# Mutations in a minibinder against a bacterial cytochrome c domain-containing protein

Target, a bacterial cytochrome c domain-containing protein: MKLFGGKTKQKTGNCCGDGCTPETMQQAETKKNSSGIKVLGGGCAKCHELENAVKEALAELEMDTSVEMVTDFAQIAAYGVMTTPALVIDGKVVSYGKVLKKEEAKDIIQKARG

Starting binder: PEELIREIKRRLRDFVVDYLDENPKASKRTIRIGLREVLKRNYGDVLSEEEIRDIINEVADEAMEIARRRRNS

Predicted complex (target, then binder):
């Protein structure tokens, strides 16, 4: 199993070419400023707690519960945050440096999307 | 500016150490790239390129050593 690739190695679908080219990089940049909810962090327990709280909040608001975890240091830093976990809604950092409880996440989501 | 730079270094050091505690295999190169991005975004108007480079070098070295020490305790 190929879980550890140190270098630029494929394995996200297509091996080389279409999925790994400028198209992939553009998608990442677009997601910075497009719709979507992301949790920034190194994949720690606190990051998962935040993800869970956000998913619960989204479910109560009857919204799509998809949340993307961003774990690459350079991608996290590109948002300009200096603490993790952080929450991004529709390209905007709305919280950082804390694990939101469900009620806090609901309020923030409603403000960002309401 | 000396006090500002000291505080920036402290905050970034804490940030990188926290990341490395969860991602001990992260390369120093990736850490340096991220440090440059966050410094330019947050302090690009205030810090010279030389100051940014100095902060990156110092913080990356210190954070890697702190994280290494924590793994050994």
């Amino acid at each position: 199993m190929k879980l550890f690739g140190g270098k630029t190695k494929q394995k996200t679908g297509n091996c080389c070419g279409d999925g790994c080219t400028p198209e992939t990089m553009q998608q990442a940049e677009t997601k910075k400023n497009s719709s979507g909810i992301k949790v920034l962090g190194g994949g720690c327990a606190k990051c998962h707690e935040l993800e869970n709280a956000v998913k619960e909040a989204l479910a109560e608001l009857e919204m799509d519960t998809s949340v993307e975890m961003v774990t690459d240091f350079a991608q996290i830093a590109a948002y300009g945050v200096m603490t993790t976990p952080a929450l991004v809604i529709d390209g905007k950092v709305v919280s950082y440096g804390k694990v939101l409880k469900k009620e806090e996440a609901k309020d923030i989501i409603q403000k960002a999307r309401g | 500016p000396e006090e500002l730079i000291r505080e920036i270094k402290r905050r970034l050091r804490d940030f990188v150490v926290d990341y490395l505690d969860e991602n001990p295999k992260a390369s120093k190169r990736t850490i340096r790239i991220g440090l440059r991005e966050v410094l330019k975004r947050n302090y690009g108007d205030v810090l010279s390129e030389e100051e940014i480079r100095d902060i990156i070098n110092e913080v990356a070295d210190e954070a890697m050593e702190i994280a290494r020490r924590r793994r050994n305790s």

All structures and changes in binding were predicted computationally, and none was measured in the laboratory.

## Phenylalanine 15 to valine, asparagine 23 to threonine, isoleucine 33 to leucine

Binder Phe15, in helix 1, lay against target Phe73, Met82 and Thr83. The binder's loop residue Asn23 hydrogen-bonded to the backbone of target Gly42, and its Ile33, in helix 2, grazed target Ala74. With these mutations, predicted binding ended up far worse. The mutant could not be placed reliably; valine may have been too short to replace the aromatic ring.

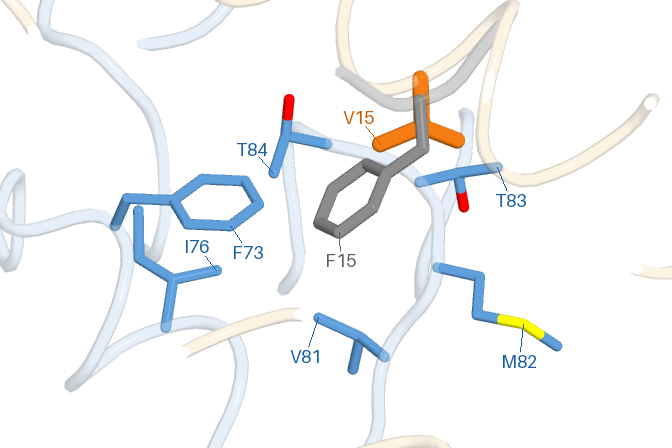
Phenylalanine 15 to valine, overlaid on the earlier pose, with the old side chain gray, the new one orange and target residues, including Phe73 and Met82, blue. In every panel, a dashed line is a polar contact in that particular model; only those that persist from model to model count as bonds in the text.

## Asparagine 23 to glutamine, valine 38 to leucine

Binder Asn23 bonded to target Gly42, while Val38, in helix 2, touched target Gly80 and Met82. Bearing both substitutions, the binder was predicted to bind more strongly and became the running best. Gln23 kept the hydrogen bond, Leu38 additionally reached target Ala77, and binder Asn42 met target Met82. Leucine probably filled this nonpolar patch better, although glutamine may have contributed.

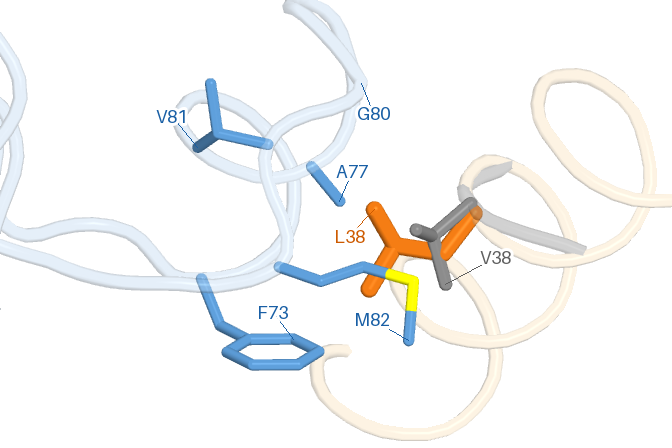
Valine 38 to leucine by target Ala77, Gly80 and Met82, with the old binder overlaid on the new pose.

## Tyrosine 19 to serine, leucine 38 to threonine

Binder Tyr19, in helix 1, touched target Gly42, Thr71 and Phe73, hydrogen-bonding to the backbone of the latter two. Leu38 covered target Ala77, Gly80 and Met82. The mutant showed far poorer predicted binding. No dependable arrangement emerged, plausibly because two small polar residues offered too little surface to bury.

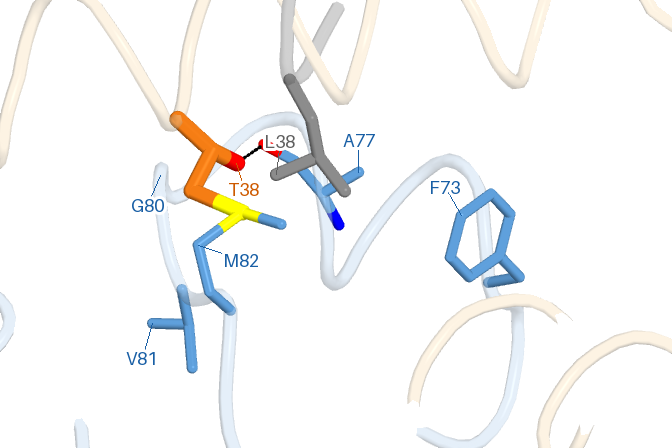
Leucine 38 to threonine by target Ala77, Gly80 and Met82.

## Isoleucine 31 to methionine, leucine 38 to tyrosine

In binder helix 2, Ile31 rested on target Phe73, and Leu38 on target Ala77, Gly80 and Met82. With both replaced, the binder was predicted to rank far below the running best. Met31 retained its contact, but Tyr38 traded target Ala77 for Val81, and binder Ile33 and Glu37 lost target Ala74 and Ala77. The bulky ring may have pushed helix 2 away.

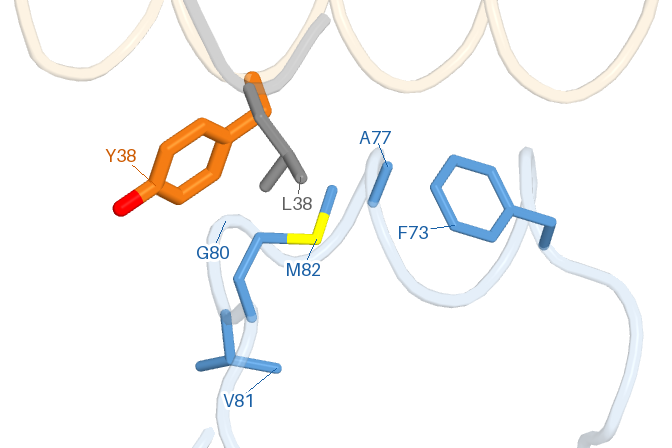
Leucine 38 to tyrosine by target Gly80, Val81 and Met82.

## Tyrosine 19 to tryptophan, glutamate 22 to arginine, glycine 34 to asparagine

Binder Tyr19 bonded to target Thr71 and Phe73, nearby Glu22 touched target Gly42 and Cys44, and Gly34, in helix 2, skimmed target Phe73, Ala74 and Ala77. Set against the running best, the mutant was a far weaker predicted binder. Its placement was uncertain. Losing the tyrosine hydroxyl, reversing a charge or crowding position 34 could each have contributed.

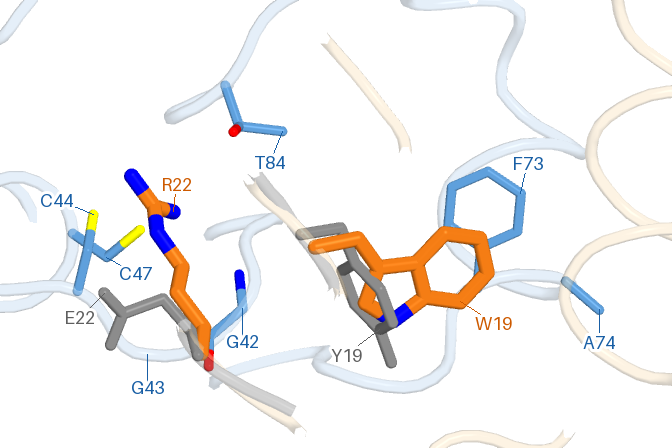
Tyrosine 19 to tryptophan and glutamate 22 to arginine, overlaid on the earlier pose, by target Gly42, Cys44 and Phe73.

## Lysine 40 to arginine, isoleucine 52 to arginine, serine 73 to glutamine

These binder residues, in helix 2, helix 3 and the terminal loop respectively, made no lasting contact with the target. Once they were changed, predicted binding ended up better, and all three mutations were carried forward. The new residues also stayed clear, while binder Arg41 lost its hydrogen bond to the backbone of target Ala78. The contacts did not explain the gain.

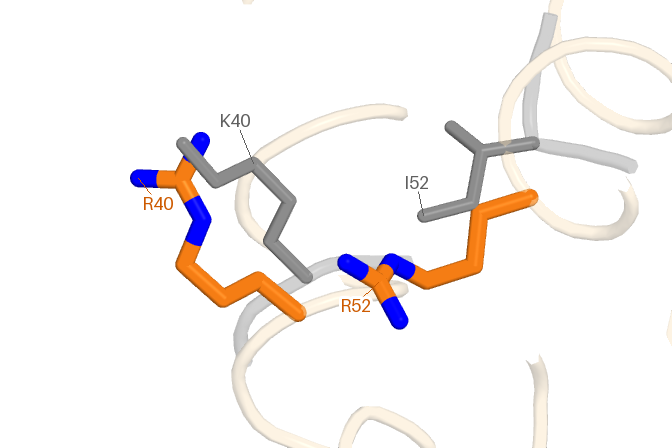
Lysine 40 to arginine and isoleucine 52 to arginine, with no target residue near enough to draw.

## Phenylalanine 15 to isoleucine, threonine 30 to tyrosine

Binder Phe15 spanned target Phe73, Met82, Thr83 and Thr84, while Thr30, in helix 2, brushed target Asp72, Phe73 and Ala74. Bearing these substitutions, the binder was predicted to bind far less strongly. No reliable complex resulted. Like valine, branched isoleucine may have been a poor substitute for a flat ring, though Tyr30 could also have interfered.

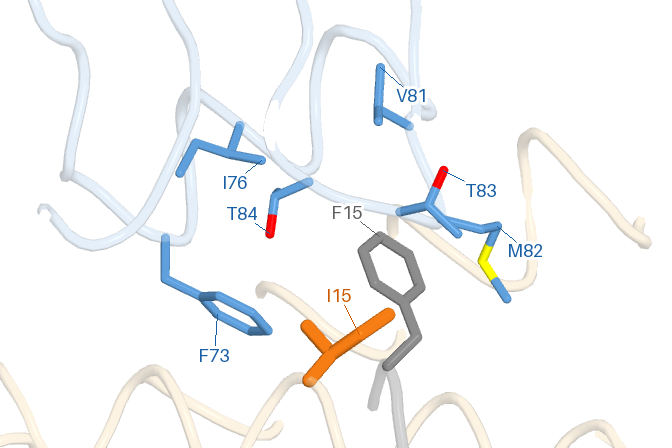
Phenylalanine 15 to isoleucine by target Phe73, Met82, Thr83 and Thr84.

## Threonine 30 to valine, leucine 38 to phenylalanine

Binder Thr30 lightly touched target Asp72 to Ala74, and Leu38 sat on target Ala77, Gly80 and Met82. This mutant showed much poorer modelled binding. Val30 remained peripheral, Phe38 lost target Ala77, and binder Asn42 lost both target Met82 and its backbone hydrogen bond with target Gly80. An aromatic ring again seemed too large for position 38.

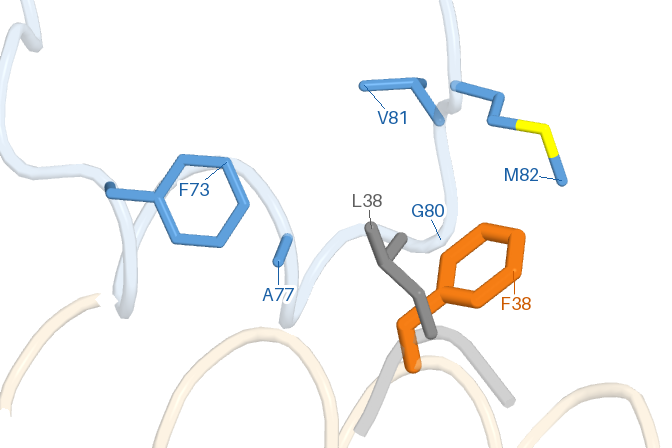
Leucine 38 to phenylalanine by target Ala77, Gly80 and Met82.

## Glutamate 22 to aspartate, leucine 38 to isoleucine, aspartate 54 to arginine

Binder Glu22 met target Gly42 and Cys44, Leu38 occupied the patch around target Gly80, and Asp54, in helix 3, had no steady target partner. With these mutations, the binder was expected to rank below the running best. Asp22 kept its contacts and Arg54 gained none, but Ile38 lost target Gly80, suggesting that side-chain shape mattered as well as size.

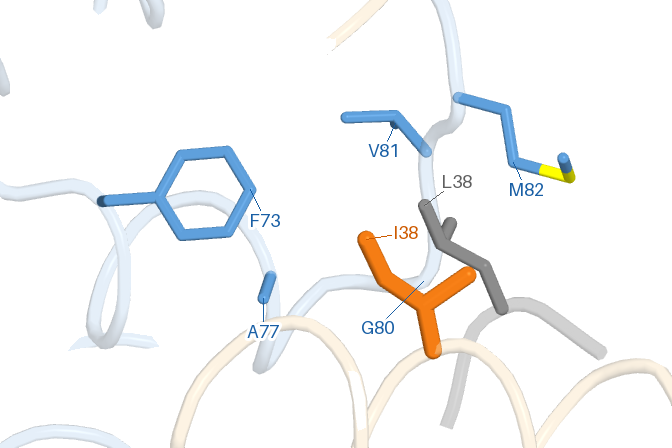
Leucine 38 to isoleucine by target Ala77, Gly80 and Met82.

## Tyrosine 19 to methionine, threonine 30 to methionine, isoleucine 31 to valine

Binder Tyr19 touched target Gly42, Thr71, Phe73 and Ile76; Ile31 and, faintly, Thr30 also met target Phe73. Compared with the running best, the mutant was a much weaker predicted binder. Its position was unresolved. Methionine lacks the ring and hydroxyl of tyrosine, a plausible cause that was not isolated.

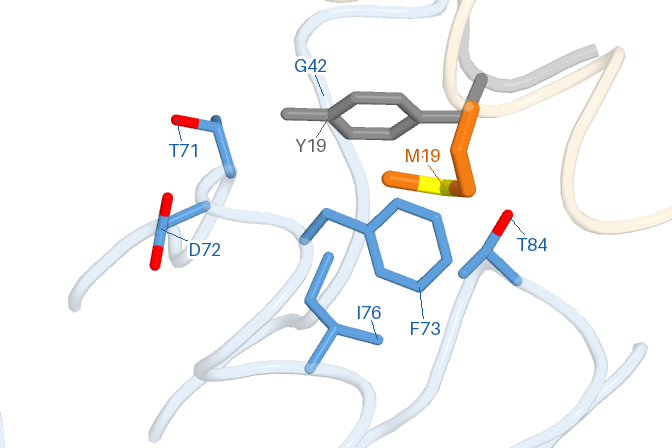
Tyrosine 19 to methionine by target Gly42, Thr71, Phe73 and Ile76.

## Glutamate 22 to leucine, glutamine 23 to serine

Binder Glu22 lay against target Gly42 and Cys44, and Gln23 bonded to the backbone of target Gly42. For this pair, predicted binding ended up far worse. Leu22 preserved its contacts, but Ser23 made no lasting ones, and binder Tyr19 lost target Gly42. Serine was probably too short to hold this target loop.

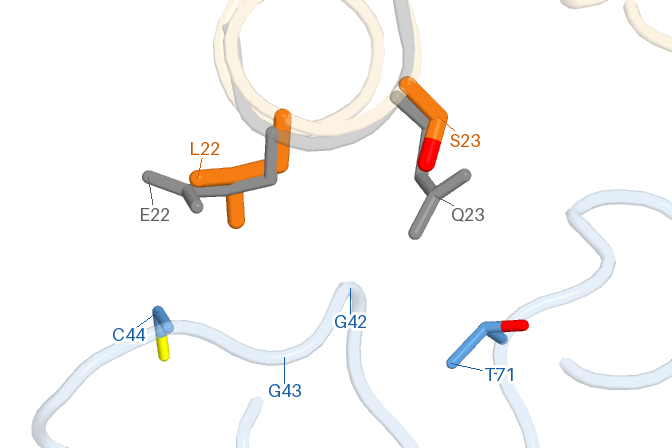
Glutamate 22 to leucine and glutamine 23 to serine by target Gly42 and Cys44.

## Glutamate 37 to leucine, arginine 41 to lysine

In binder helix 2, Glu37 touched target Ala77, and Arg41 lay near the like-charged target Lys32. Bearing both substitutions, the binder had roughly unchanged predicted strength, and neither was kept. Leu37 added target Met25 and Ala78, while Lys41 reached target Ala78 and Gly80 without relieving the charge pairing. Binder Leu38 and Tyr43 lost target Met82, so gains and losses may have cancelled.

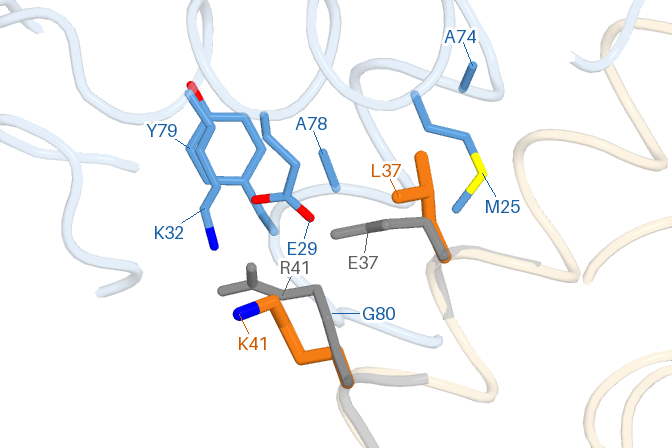
Glutamate 37 to leucine and arginine 41 to lysine by target Met25, Lys32 and Ala78, with the old binder overlaid on the new pose.

## Phenylalanine 15 to methionine, tyrosine 19 to isoleucine

Both binder rings touched target Phe73, with Phe15 extending to target Met82, Thr83 and Thr84, and Tyr19 bonding to the target backbone. The mutant showed far poorer computed binding. Met15 lost both threonines, Ile19 kept only nonpolar contact with target Phe73, and binder Gln23 shifted from target Gly42 to Thr71. Hydrophobicity alone apparently could not replace the aromatic pair.

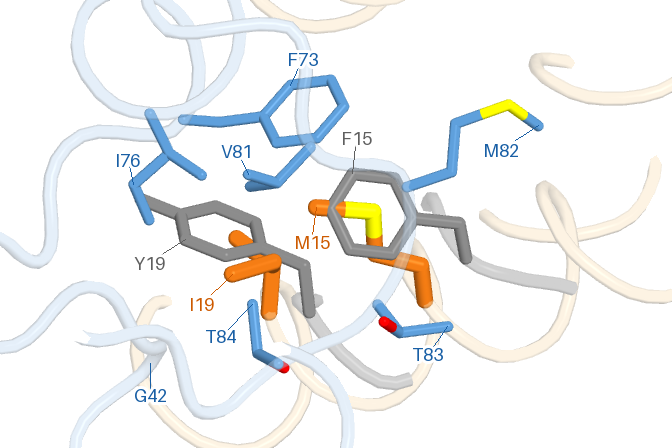
Phenylalanine 15 to methionine and tyrosine 19 to isoleucine by target Phe73 and Met82.

## Glutamine 23 to asparagine, leucine 38 to valine

Binder Gln23 held target Gly42, and Leu38 covered target Ala77, Gly80 and Met82. With both starting residues restored, the binder was predicted to rank below the running best. Asn23 still made the hydrogen bond, whereas Val38 fell short of target Ala77, supporting the inference that leucine's reach helped.

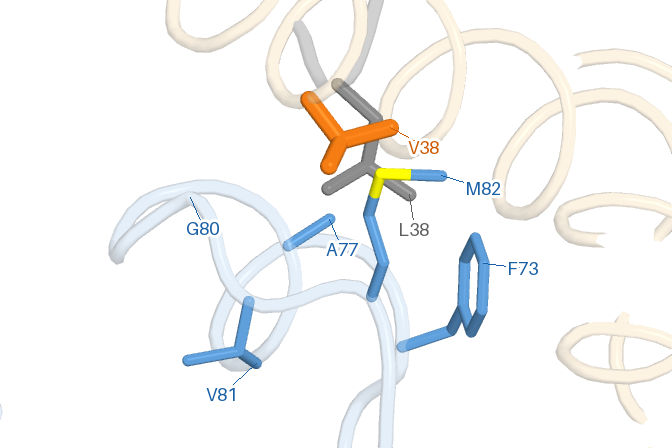
Leucine 38 to valine by target Ala77, Gly80 and Met82.

## Proline 1 to serine, glutamate 2 to phenylalanine

Neither residue at the binder's amino terminus steadily touched the target. Set against the running best, the mutant was a stronger predicted binder and replaced it. Ser1 and Phe2 also lay outside the interface, although binder Arg41 regained its bond to target Ala78. That bond had also returned in poorer mutants, so the gain remained unexplained.

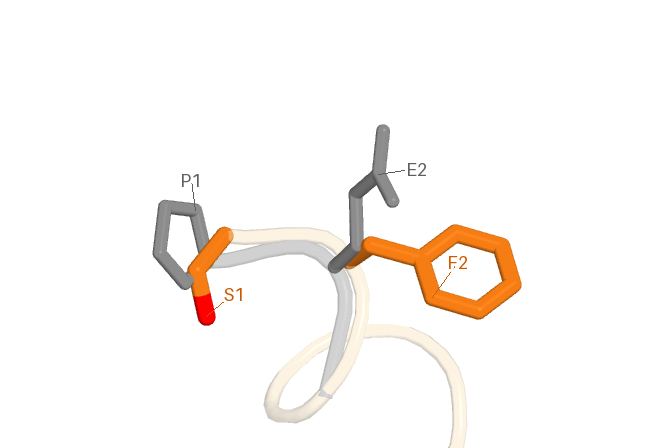
Proline 1 to serine and glutamate 2 to phenylalanine, with the old binder overlaid on the new pose and no target residue nearby.

## Threonine 30 to lysine, glutamate 37 to isoleucine

Binder Thr30 now rested on target Phe73, and Glu37 on target Ala77. After these mutations, predicted binding ended up about as before, and the running best stood. Lys30 left target Phe73 for Ala74 and a salt bridge with target Asp72, while Ile37 added target Met25. The bridge may have gained little because water competes for exposed charges.

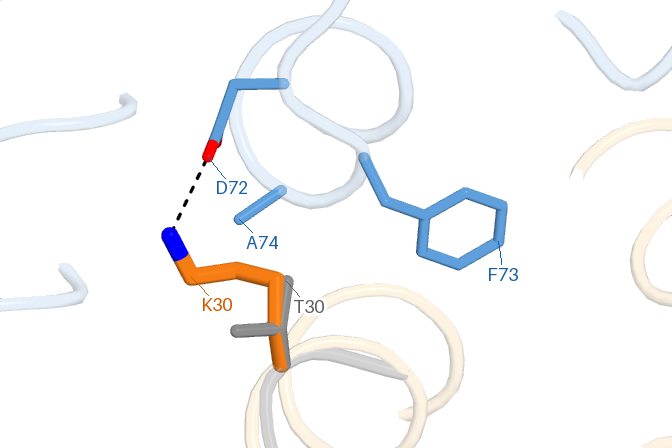
Threonine 30 to lysine by target Asp72, Phe73 and Ala74, with the old binder overlaid on the new pose.

## Isoleucine 31 to arginine, isoleucine 33 to tyrosine

Binder Ile31 and Ile33 touched target Phe73 and Ala74, respectively. Bearing these substitutions, the binder was expected to bind far less strongly. Tyr33 kept its partner, but Arg31 only grazed target Phe73, and binder Leu38 lost target Met82. A charge was probably ill suited to the nonpolar cluster around the target's ring.

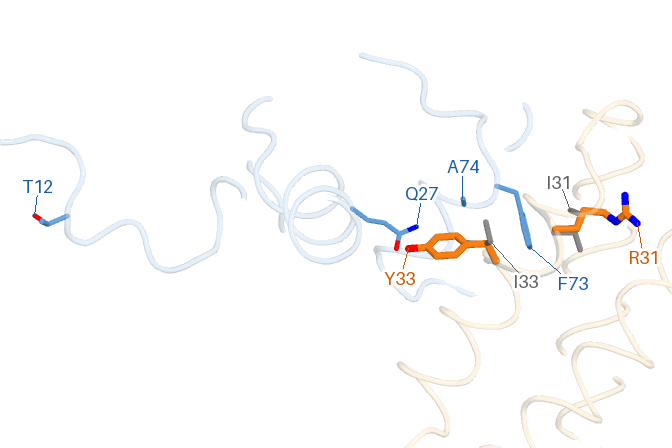
Isoleucine 31 to arginine and isoleucine 33 to tyrosine by target Phe73 and Ala74.

## Valine 16 to alanine, threonine 30 to glutamate

Binder Val16 and Thr30 met target Phe73 from helices 1 and 2. The mutant showed poorer predicted binding and was not kept. Ala16 and Glu30 scarcely reached that ring, although binder Leu35 now did. Looser packing, or repulsion between Glu30 and target Asp72, may have been responsible.

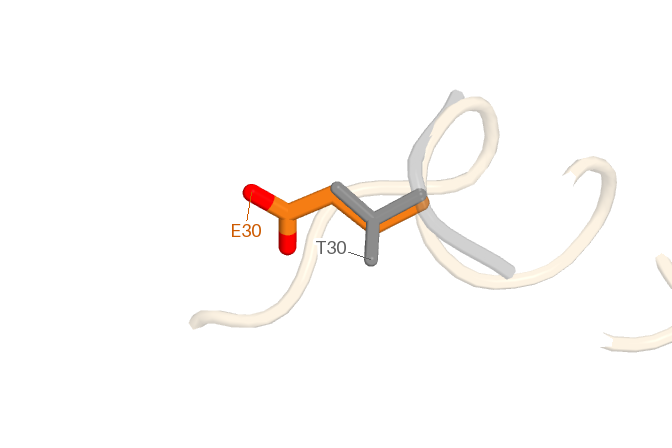
Threonine 30 to glutamate, with the old binder overlaid on the new pose and no target residue near enough to draw.

## The final design and what the predictions favored

The best design overall: SFELIREIKRRLRDFVVDYLDEQPKASKRTIRIGLRELLRRNYGDVLSEEERRDIINEVADEAMEIARRRRNQ

It carried proline 1 to serine, glutamate 2 to phenylalanine, asparagine 23 to glutamine, valine 38 to leucine, lysine 40 to arginine, isoleucine 52 to arginine and serine 73 to glutamine. It was predicted to bind far better than the starting binder, through a confidently modelled interface.

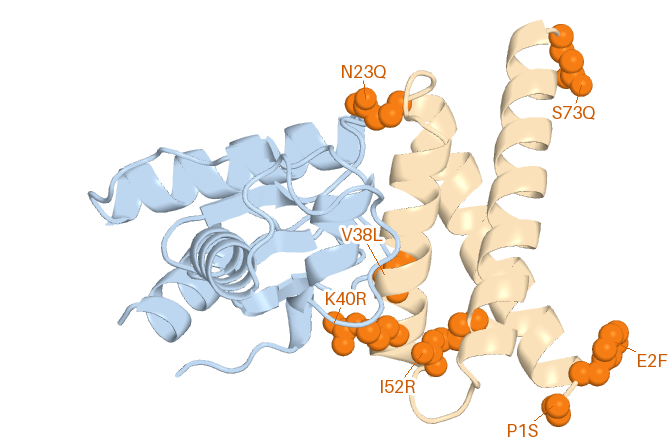
The final complex, with the target pale blue, the binder pale orange and the mutated side chains as orange spheres.

The predictions favored nonpolar packing around target Phe73 and Met82, bordered by hydrogen bonds to the target backbone. On the binder, this meant phenylalanine at 15 to span both residues, tyrosine at 19 to bond with target Thr71 and Phe73, and aliphatic side chains at 16 and 31. Leucine suited position 38, reaching target Ala77, Gly80 and Met82 together, while amides at 23 and 42 bonded to target Gly42 and Gly80.

Binder positions 30, 37 and 41 tolerated some changes without predicted benefit. The predictions disfavored replacing Phe15 or Tyr19, aromatic or beta-branched residues at 38, very short side chains at 16 or 23, and arginine at 31. Because every mutant combined several mutations, each of these preferences remained an inference.